# Mutations in a nanobody designed against bAvd

The target is the archaeal diversity-generating retroelement protein bAvd.

Target sequence: MQDLKLFQKSYDFYEEVYPTLKNFPQSERFVMVQKIQDSFLEFISHIISARKASNTLHHLRKADRELEKTKIFFRLSRDLGFISSGQHENISEDLVELGKMLGGWIENEK

Starting nanobody, numbered sequentially: QVQLQESGGGLVQPGGSLRLSCAASGDISSVYVLGWYRQSPGKQRELVATIVNGDIKFHVYSVKGRFTISRENAKNAWYLQMNSLKPEDTGVYYCHAIDEDVEHSWGQGTQVTVSS

This is the structural model for those sequences.
């Protein structure tokens, strides 16, 4: 699992973004941070399952949906003022890169 | 993806109220993000309010305390109650939804004009 390039980059992203999540406004921090964490950890869970399961493409498509939900929640966080436009731009670049790697894997499994 | 249509826009004096409605063509119980955006002349479309995961409501700071988003799943509709309207609230208001397949739906827009 640690050898998978996509998994390692996803782990590195979560480690990098964690301080940003910690700084959300206190009331919205509980709810929006929870949604971000839930969707991104579901994305990771499906990537792990895709390596081990006979239904690899099914898990990769689920991961793709959870990654897109993660992007939506970070965009909402910017629009609501929980993170800056600059923070969102940096986060979005990282998430787009994860999406490209995932898209390449999906294409290989077809 | 659902089809969306706004209603309830119009001309109102400052301090007045309007209630916007968004009617959906299908069941919205599976829609995990819904909301309202607005676009003022010469500006980009911006978020006004959203409901996430069925019932968690967020409002942008500029409308907090004045606007209230709500939903009515039985009618496949959601609303924006707009009180204490200001001239800067003038714009085209769009309803928006994202379903579990991450498919975006937008309404056609309804004009809100706040002027003396």
């Amino acid at each position: 699992m640690q050898d998978l390039k996509l998994f390692q980059k996803s782990y590195d992203f979560y480690e990098e973004v964690y301080p940003t999540l910690k700084n959300f406004p206190q009331s919205e921090r509980f709810v929006m941070v929870q949604k971000i964490q839930d969707s991104f950890l579901e994305f990771i869970s499906h990537i792990i399952s895709a390596r081990k399961a006979s239904n690899t493409l099914h898990h990769l498509r689920k991961a793709d949906r959870e990654l897109e939900k993660t992007k939506i929640f970070f965009r909402l966080s910017r629009d609501l003022g929980f993170i800056s436009s600059g923070q969102h731009e940096n986060i979005s670049e990282d998430l787009v890169e994860l999406g490209k790697m995932l898209g390449g894997w999906i294409e290989n499994e077809k | 993806q659902v089809q969306l249509q706004e209603s309830g826009g119009g001309l109102v004096q400052p301090g007045g109220s309007l209630r916007l409605s968004c009617a959906a063509s299908g069941d919205i119980s599976s829609v995990y993000v819904l909301g309202w955006y607005r676009q003022s002349p010469g500006k980009q479309r911006e978020l006004v309010a959203t409901i996430v995961n069925g019932d968690i409501k967020f409002h942008v700071y500029s409308v907090k305390g004045r606007f209230t988003i709500s939903r009515e799943n039985a009618k496949n509709a959601w609303y924006l109650q707009m009180n204490s309207l200001k001239p800067e609230d003038t714009g085209v208001y769009y309803c928006h939804a994202i379903d579990e397949d991450v498919e975006h739906s937008w309404g056609q827009g309804t004009q809100v004009t706040v002027s003396s």

Every structure and binding outcome described here is a computational prediction, not a measurement.

## Step 1: Y32F

For the Y32F variant, predicted affinity rises relative to the starting design. In CDR1, the binder's Y32 rests against target K69 and F73. Phenylalanine keeps these contacts and adds target I72, suggesting that this largely nonpolar patch suits a ring without a hydroxyl. The variant becomes the running best.

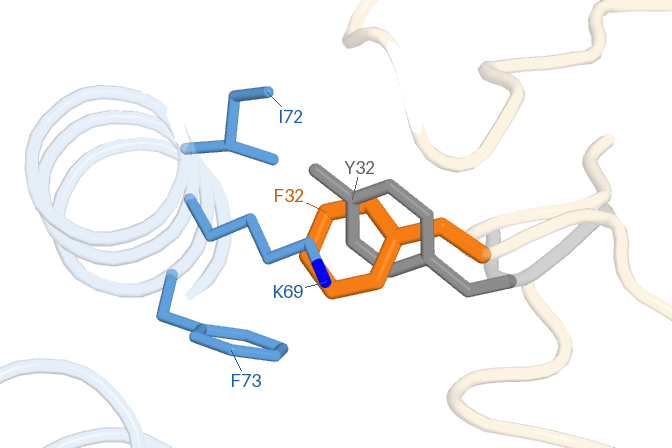
Y32F beside target K69, I72 and F73, with the old side chain gray, the new one orange and target residues blue. Each close-up shows one of several predicted models, with close polar atoms joined by dashes; the text goes by what most predictions agree on, which may be fewer bonds.

## Step 2: F32L

From what the model says, F32L likely diminishes binding. Leucine still meets target K69 and F73 but loses I72, while the binder's V33 picks up target L76. The smaller side chain may cover the patch less fully in this design. F32 stays.

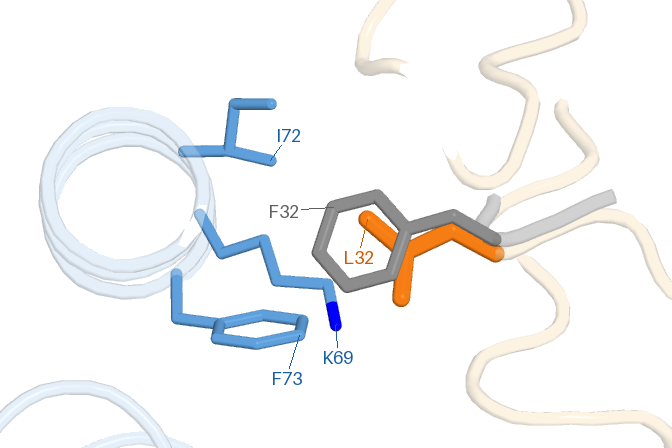
F32L with target K69, I72 and F73.

## Step 3: F32W

Per the model, binding after F32W moves neither up nor down relative to the running best. Tryptophan contacts target K69, I72 and F73, as phenylalanine does, and the salt bridge from binder E100 to K69 disappears. The larger ring seems to fit without adding anything, so F32 is retained.

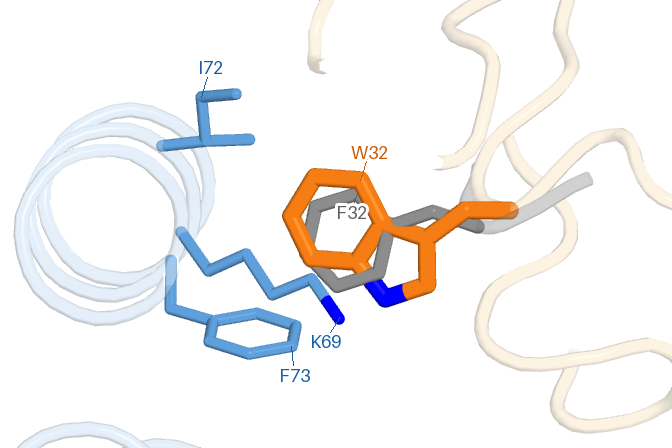
F32W with target K69, I72 and F73.

## Step 4: V102Q

The computed call on V102Q is strongly unfavorable. The binder's V102, in CDR3, lies against target E68, and so does glutamine. The contacts therefore do not explain the drop, although a polar amide may be a poor substitute for a nonpolar surface here. The mutation is discarded.

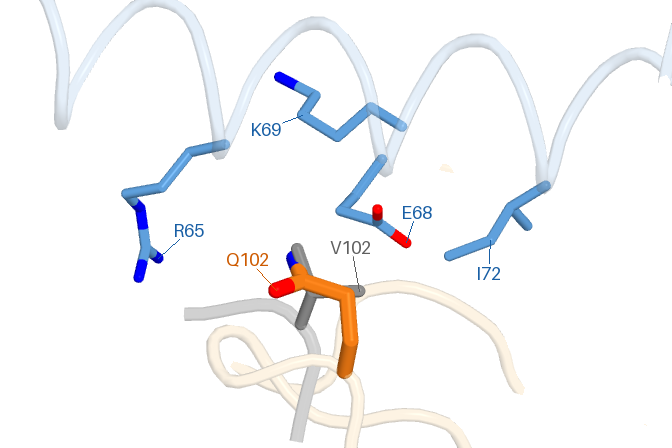
V102Q with target R65, E68, K69 and I72.

## Step 5: V102G

The V102G variant is predicted to lose much of its affinity. Glycine gives up the contact with target E68, and the salt bridge between binder E100 and target K69 also goes. Removing the side chain probably costs packing and may loosen CDR3. V102 stays.

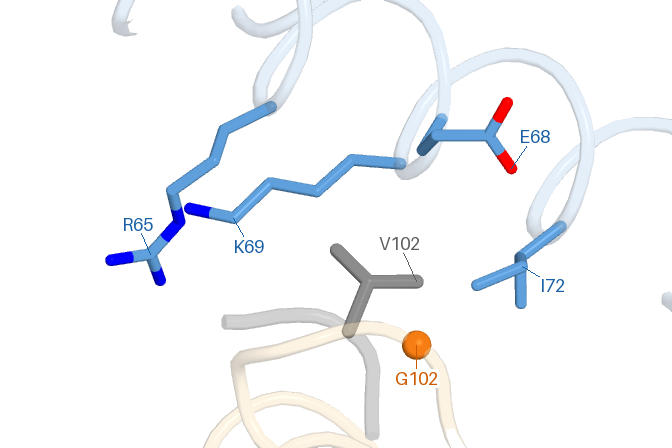
V102G with target R65, E68, K69 and I72.

## Step 6: E100V

For the E100V variant, predicted affinity falls relative to the running best. The binder's E100, in CDR3, forms a salt bridge with target K69, whereas valine only grazes target R65. An acidic side chain plausibly suits these basic neighbors better, and E100 is kept.

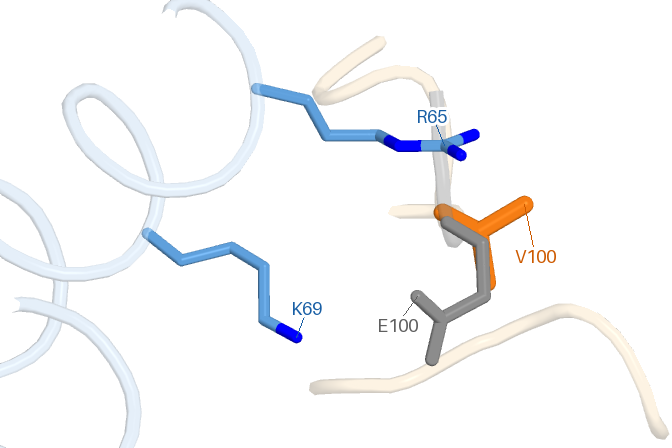
E100V with target R65 and K69.

## Step 7: V102F

According to the model, V102F likely enhances binding. Where valine reaches only target E68, phenylalanine spreads across R65, E68, K69 and I72. The charged residues have hydrocarbon stems that, together with I72, can support a flat ring.

This packing apparently outweighs the loss of the salt bridges from binder E100 to target K69 and from binder D101 to target R65, as well as the packing of binder N53 against target K35. The variant becomes the running best.

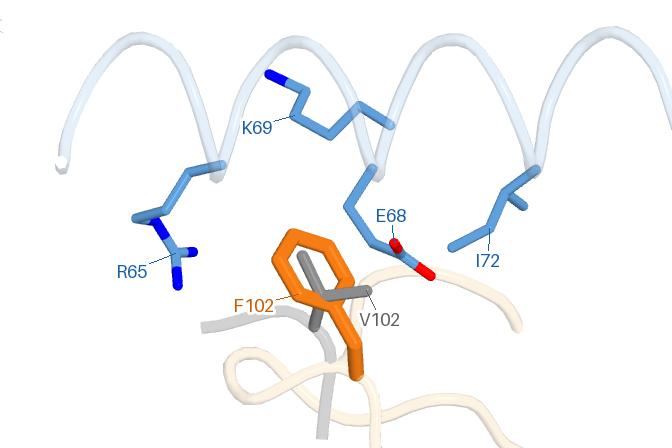
V102F with target R65, E68, K69 and I72.

## Step 8: V52K

Modelled binding after V52K moves sharply downward. The binder's V52, in CDR2, sits against target F73. The lysine variant cannot be placed reliably, so its contacts are unknown. A long, positive side chain may be ill suited to a nonpolar spot near target K35 and K69. V52 remains.

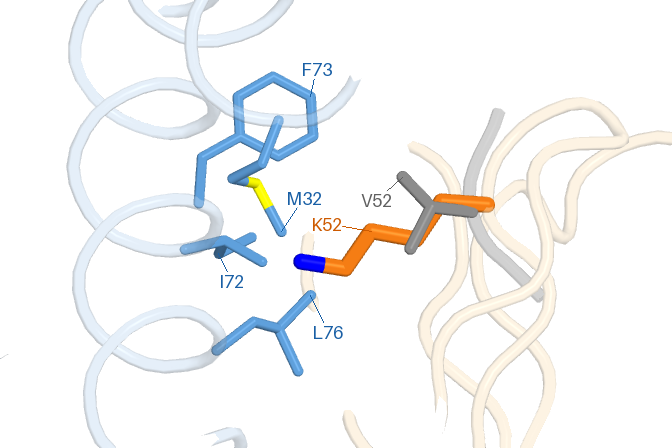
V52K laid onto the earlier design's pose, with target M32, I72, F73 and L76.

## Step 9: F32D

For F32D, the predicted effect on binding is strongly unfavorable. Aspartate holds none of phenylalanine's contacts with target K69, I72 and F73, although binder N53 regains target K35. Even with a lysine nearby, this position appears to need nonpolar bulk more than negative charge. F32 is kept.

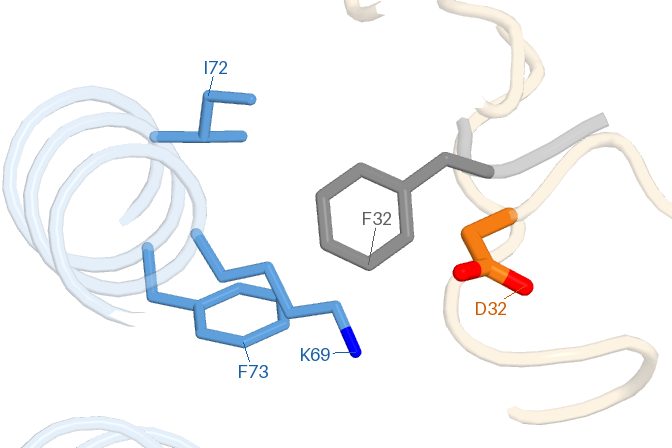
F32D with target K69, I72 and F73.

## Step 10: V33A, F58Y and D101G

The variant combining V33A, F58Y and D101G is expected to keep roughly the affinity of the running best. In CDR1, alanine loses V33's faint contacts with target I72 and L76. In CDR3, glycine skims target R65 much as D101 does.

In CDR2, F58 lies against target V31, M32, L80 and F82. Tyrosine keeps all but V31, contacts target E28, and hydrogen-bonds to E28 and the M32 backbone. Binder V52 also gains target L76, and binder N53 gains target F73. Gains and losses may cancel, but the individual effects cannot be separated. None of these mutations is carried forward.

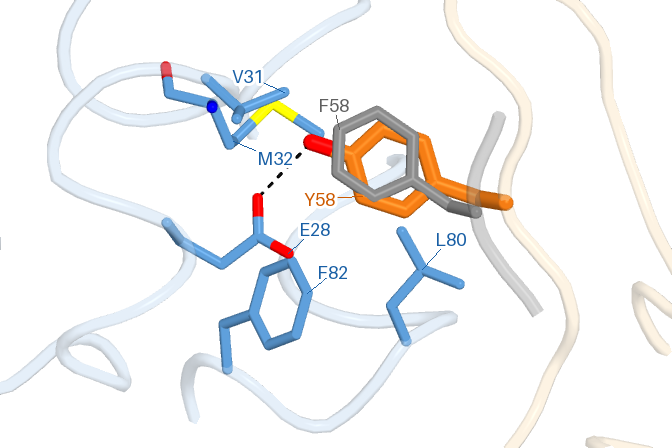
F58Y with target E28, V31, M32, L80 and F82.

## Step 11: F58D, I98A and F102Y

For the variant with F58D, I98A and F102Y, predicted affinity falls steeply. The model finds no dependable binding arrangement. F58D puts a charge where a ring meets nonpolar target residues, I98A shortens a CDR3 side chain that touches target I72, and F102Y adds a hydroxyl to the ring beside target E68. The first seems the most disruptive chemically, but no mutation can be singled out. All are discarded.

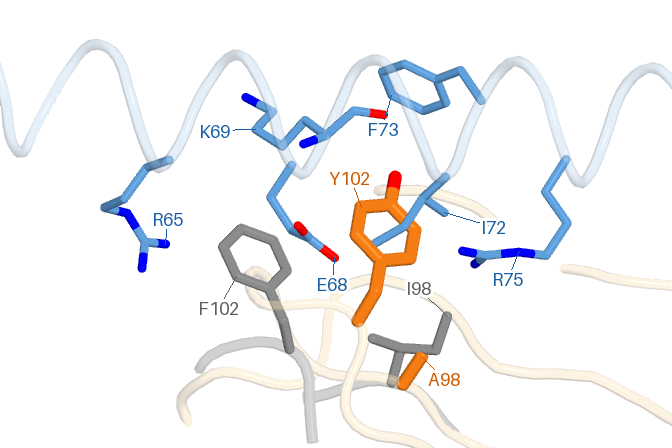
F102Y and I98A laid onto the earlier design's pose, with target R65, E68, K69, I72, F73 and R75.

## Step 12: D101E

From what the model says, D101E likely has little effect on binding. The binder's D101 now only brushes target R65, and the longer glutamate makes no lasting contact. There appears to be little to lose here, and D101 stays.

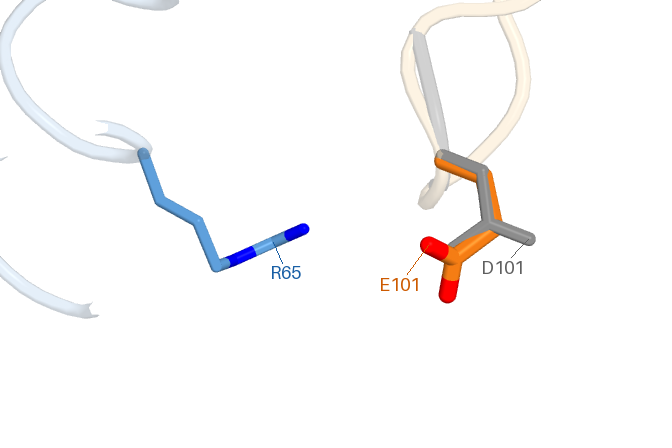
D101E with target R65.

## Step 13: F58I

Per the model, binding after F58I moves downward. Isoleucine retains target L80 but loses V31, M32 and F82. Hydrophobicity alone seems insufficient, since spanning this patch probably takes the reach of an aromatic ring. F58 is retained.

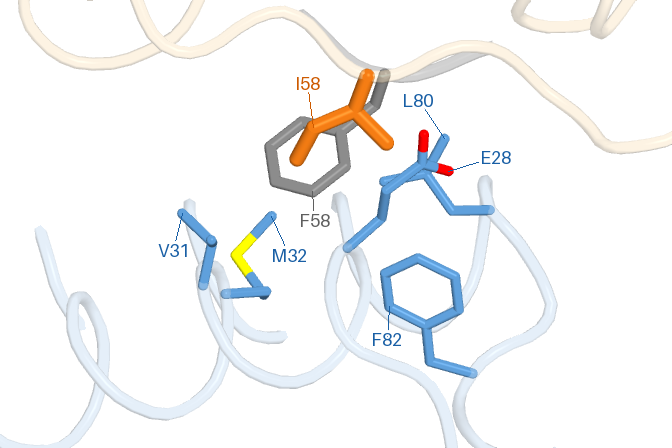
F58I with target E28, V31, M32, L80 and F82.

## Step 14: F102W

The computed call on F102W is neutral. Tryptophan covers target R65, E68, K69 and I72 just as phenylalanine does, and binder V52 gains target L76. Either ring appears able to supply the packing, and the running best keeps F102.

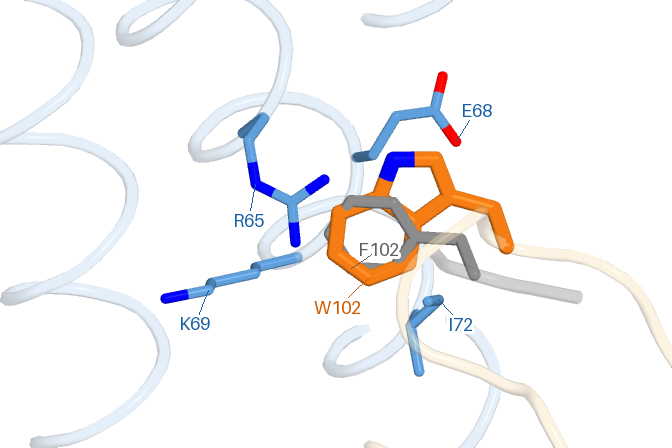
F102W with target R65, E68, K69 and I72.

## Step 15: D101Y

The D101Y variant is predicted to keep about the same affinity as the running best. Aspartate's marginal contact with target R65 vanishes, and tyrosine finds no stable partner. Together with D101E, this suggests that the side chain contributes little in this design. D101 remains.

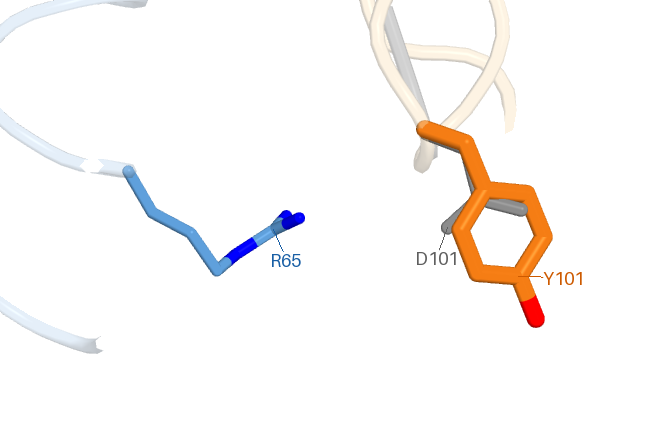
D101Y with target R65.

## Step 16: F102R

For the F102R variant, predicted affinity falls sharply. The ring that lies across target R65, E68, K69 and I72 is gone, and the model gives no trustworthy placement. Arginine could in principle pair with E68, but it also brings positive charge near R65 and K69. As glutamine and glycine suggest, nonpolar packing probably matters most here. F102 stays.

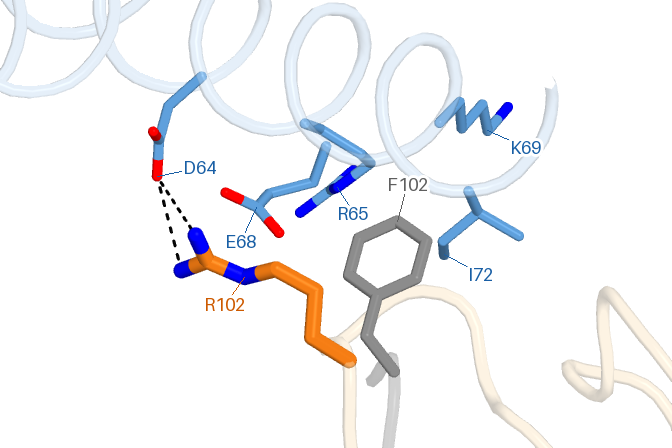
F102R with target D64, R65, E68, K69 and I72.

## Step 17: N53E, I56T and I98V

According to the model, N53E, I56T and I98V together likely enhance binding. In CDR2, N53 makes only slight contact with target K35, whereas glutamate forms salt bridges with target K35 and K69 and leans against target F73. T56 keeps I56's contact with K35, and binder V52 now reaches that lysine too. In CDR3, V98 has a lighter contact with target I72 than I98 does.

The salt bridges are a plausible source of the gain, but no mutation is tested alone. All are carried into the new running best.

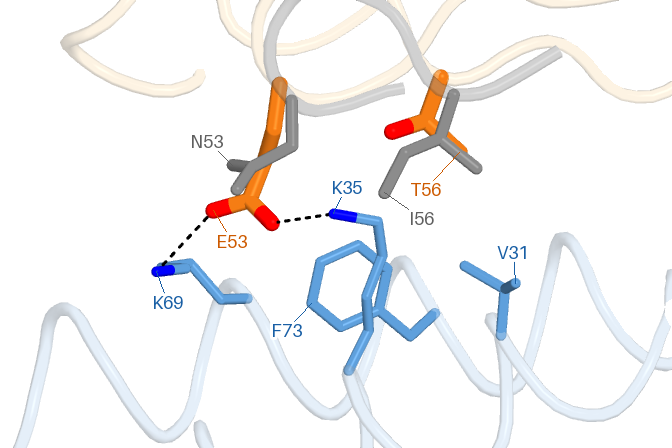
N53E and I56T with target V31, K35, K69 and F73.

## Step 18: F32L

Modelled binding after F32L, now made in the updated design, moves neither up nor down. Leucine matches phenylalanine's contacts with target K69, I72 and F73, and binder V33 again picks up target L76. In step 2, leucine misses I72 and fares worse, so its adequacy seems to depend on the surrounding residues. F32 is retained.

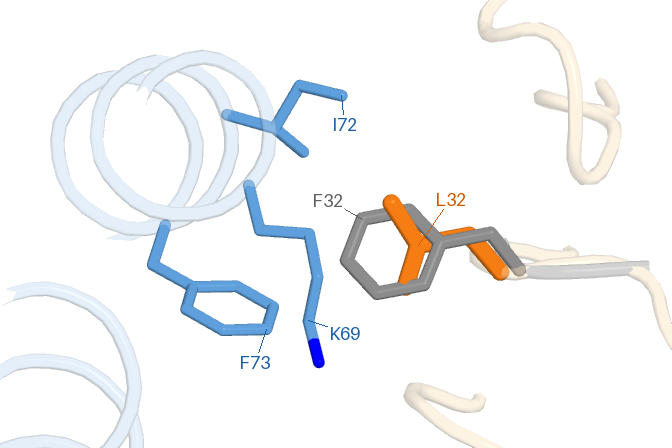
F32L with target K69, I72 and F73.

## Step 19: E53P

For E53P, the predicted effect on binding is neutral. Proline loses the salt bridges to target K35 and K69, but keeps target F73 and accepts a backbone hydrogen bond from K35. Binder V33 gains target L76, and binder T56 gains target V31. These contacts may compensate, or the salt bridges may matter less than step 17 suggests. E53 stays.

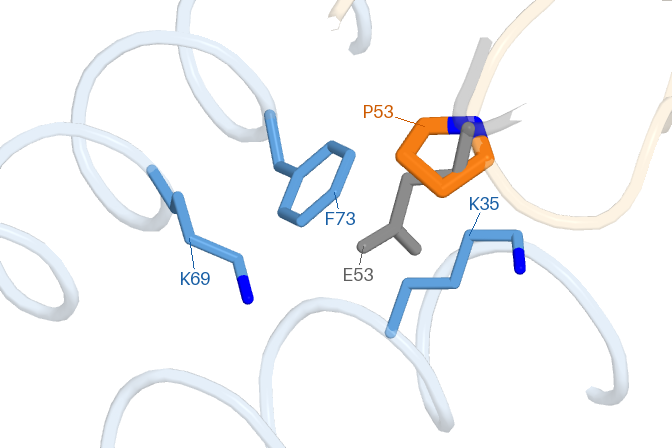
E53P with target K35, K69 and F73.

## The final design

The best design overall comes from step 17 and carries Y32F, N53E, I56T, I98V and V102F. It is predicted to bind far better than the starting nanobody, and its interface is modelled with confidence.

Final sequence: QVQLQESGGGLVQPGGSLRLSCAASGDISSVFVLGWYRQSPGKQRELVATIVEGDTKFHVYSVKGRFTISRENAKNAWYLQMNSLKPEDTGVYYCHAVDEDFEHSWGQGTQVTVSS

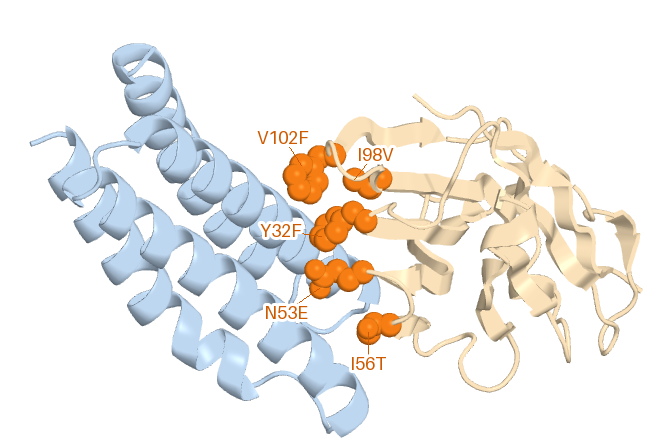
The whole final complex, with the target pale blue, the binder pale orange and the side chains that differ from the start as orange spheres.

## What the predictions favor against bAvd

The predictions favor nonpolar rings at binder positions 32, 58 and 102, set against a mostly helical target surface. F32 covers target K69, I72 and F73; tryptophan does about as well, and leucine does so only in the later design. F58 spans target V31, M32, L80 and F82. F102 lies across target R65, E68, K69 and I72, where tryptophan is also accepted.

Around these, the favored design keeps valine at binder position 52 and places E53 by target K35 and K69, although proline serves equally there. Glutamate is preferred to valine at binder position 100, even though its final contact is a backbone hydrogen bond to target R65. Position 101 is permissive. In the binder framework, L47 meets target D79 and L80, V60 meets L80, and K64 pairs with target E28, but these positions are untested.

The predictions argue against charge at the binder's packing positions, as in F32D, V52K and F102R, against glutamine or glycine at 102, and against trading the ring at 58 for isoleucine. Although the target surface is rich in charged residues, the models reward covering its nonpolar parts more consistently than pairing its charges.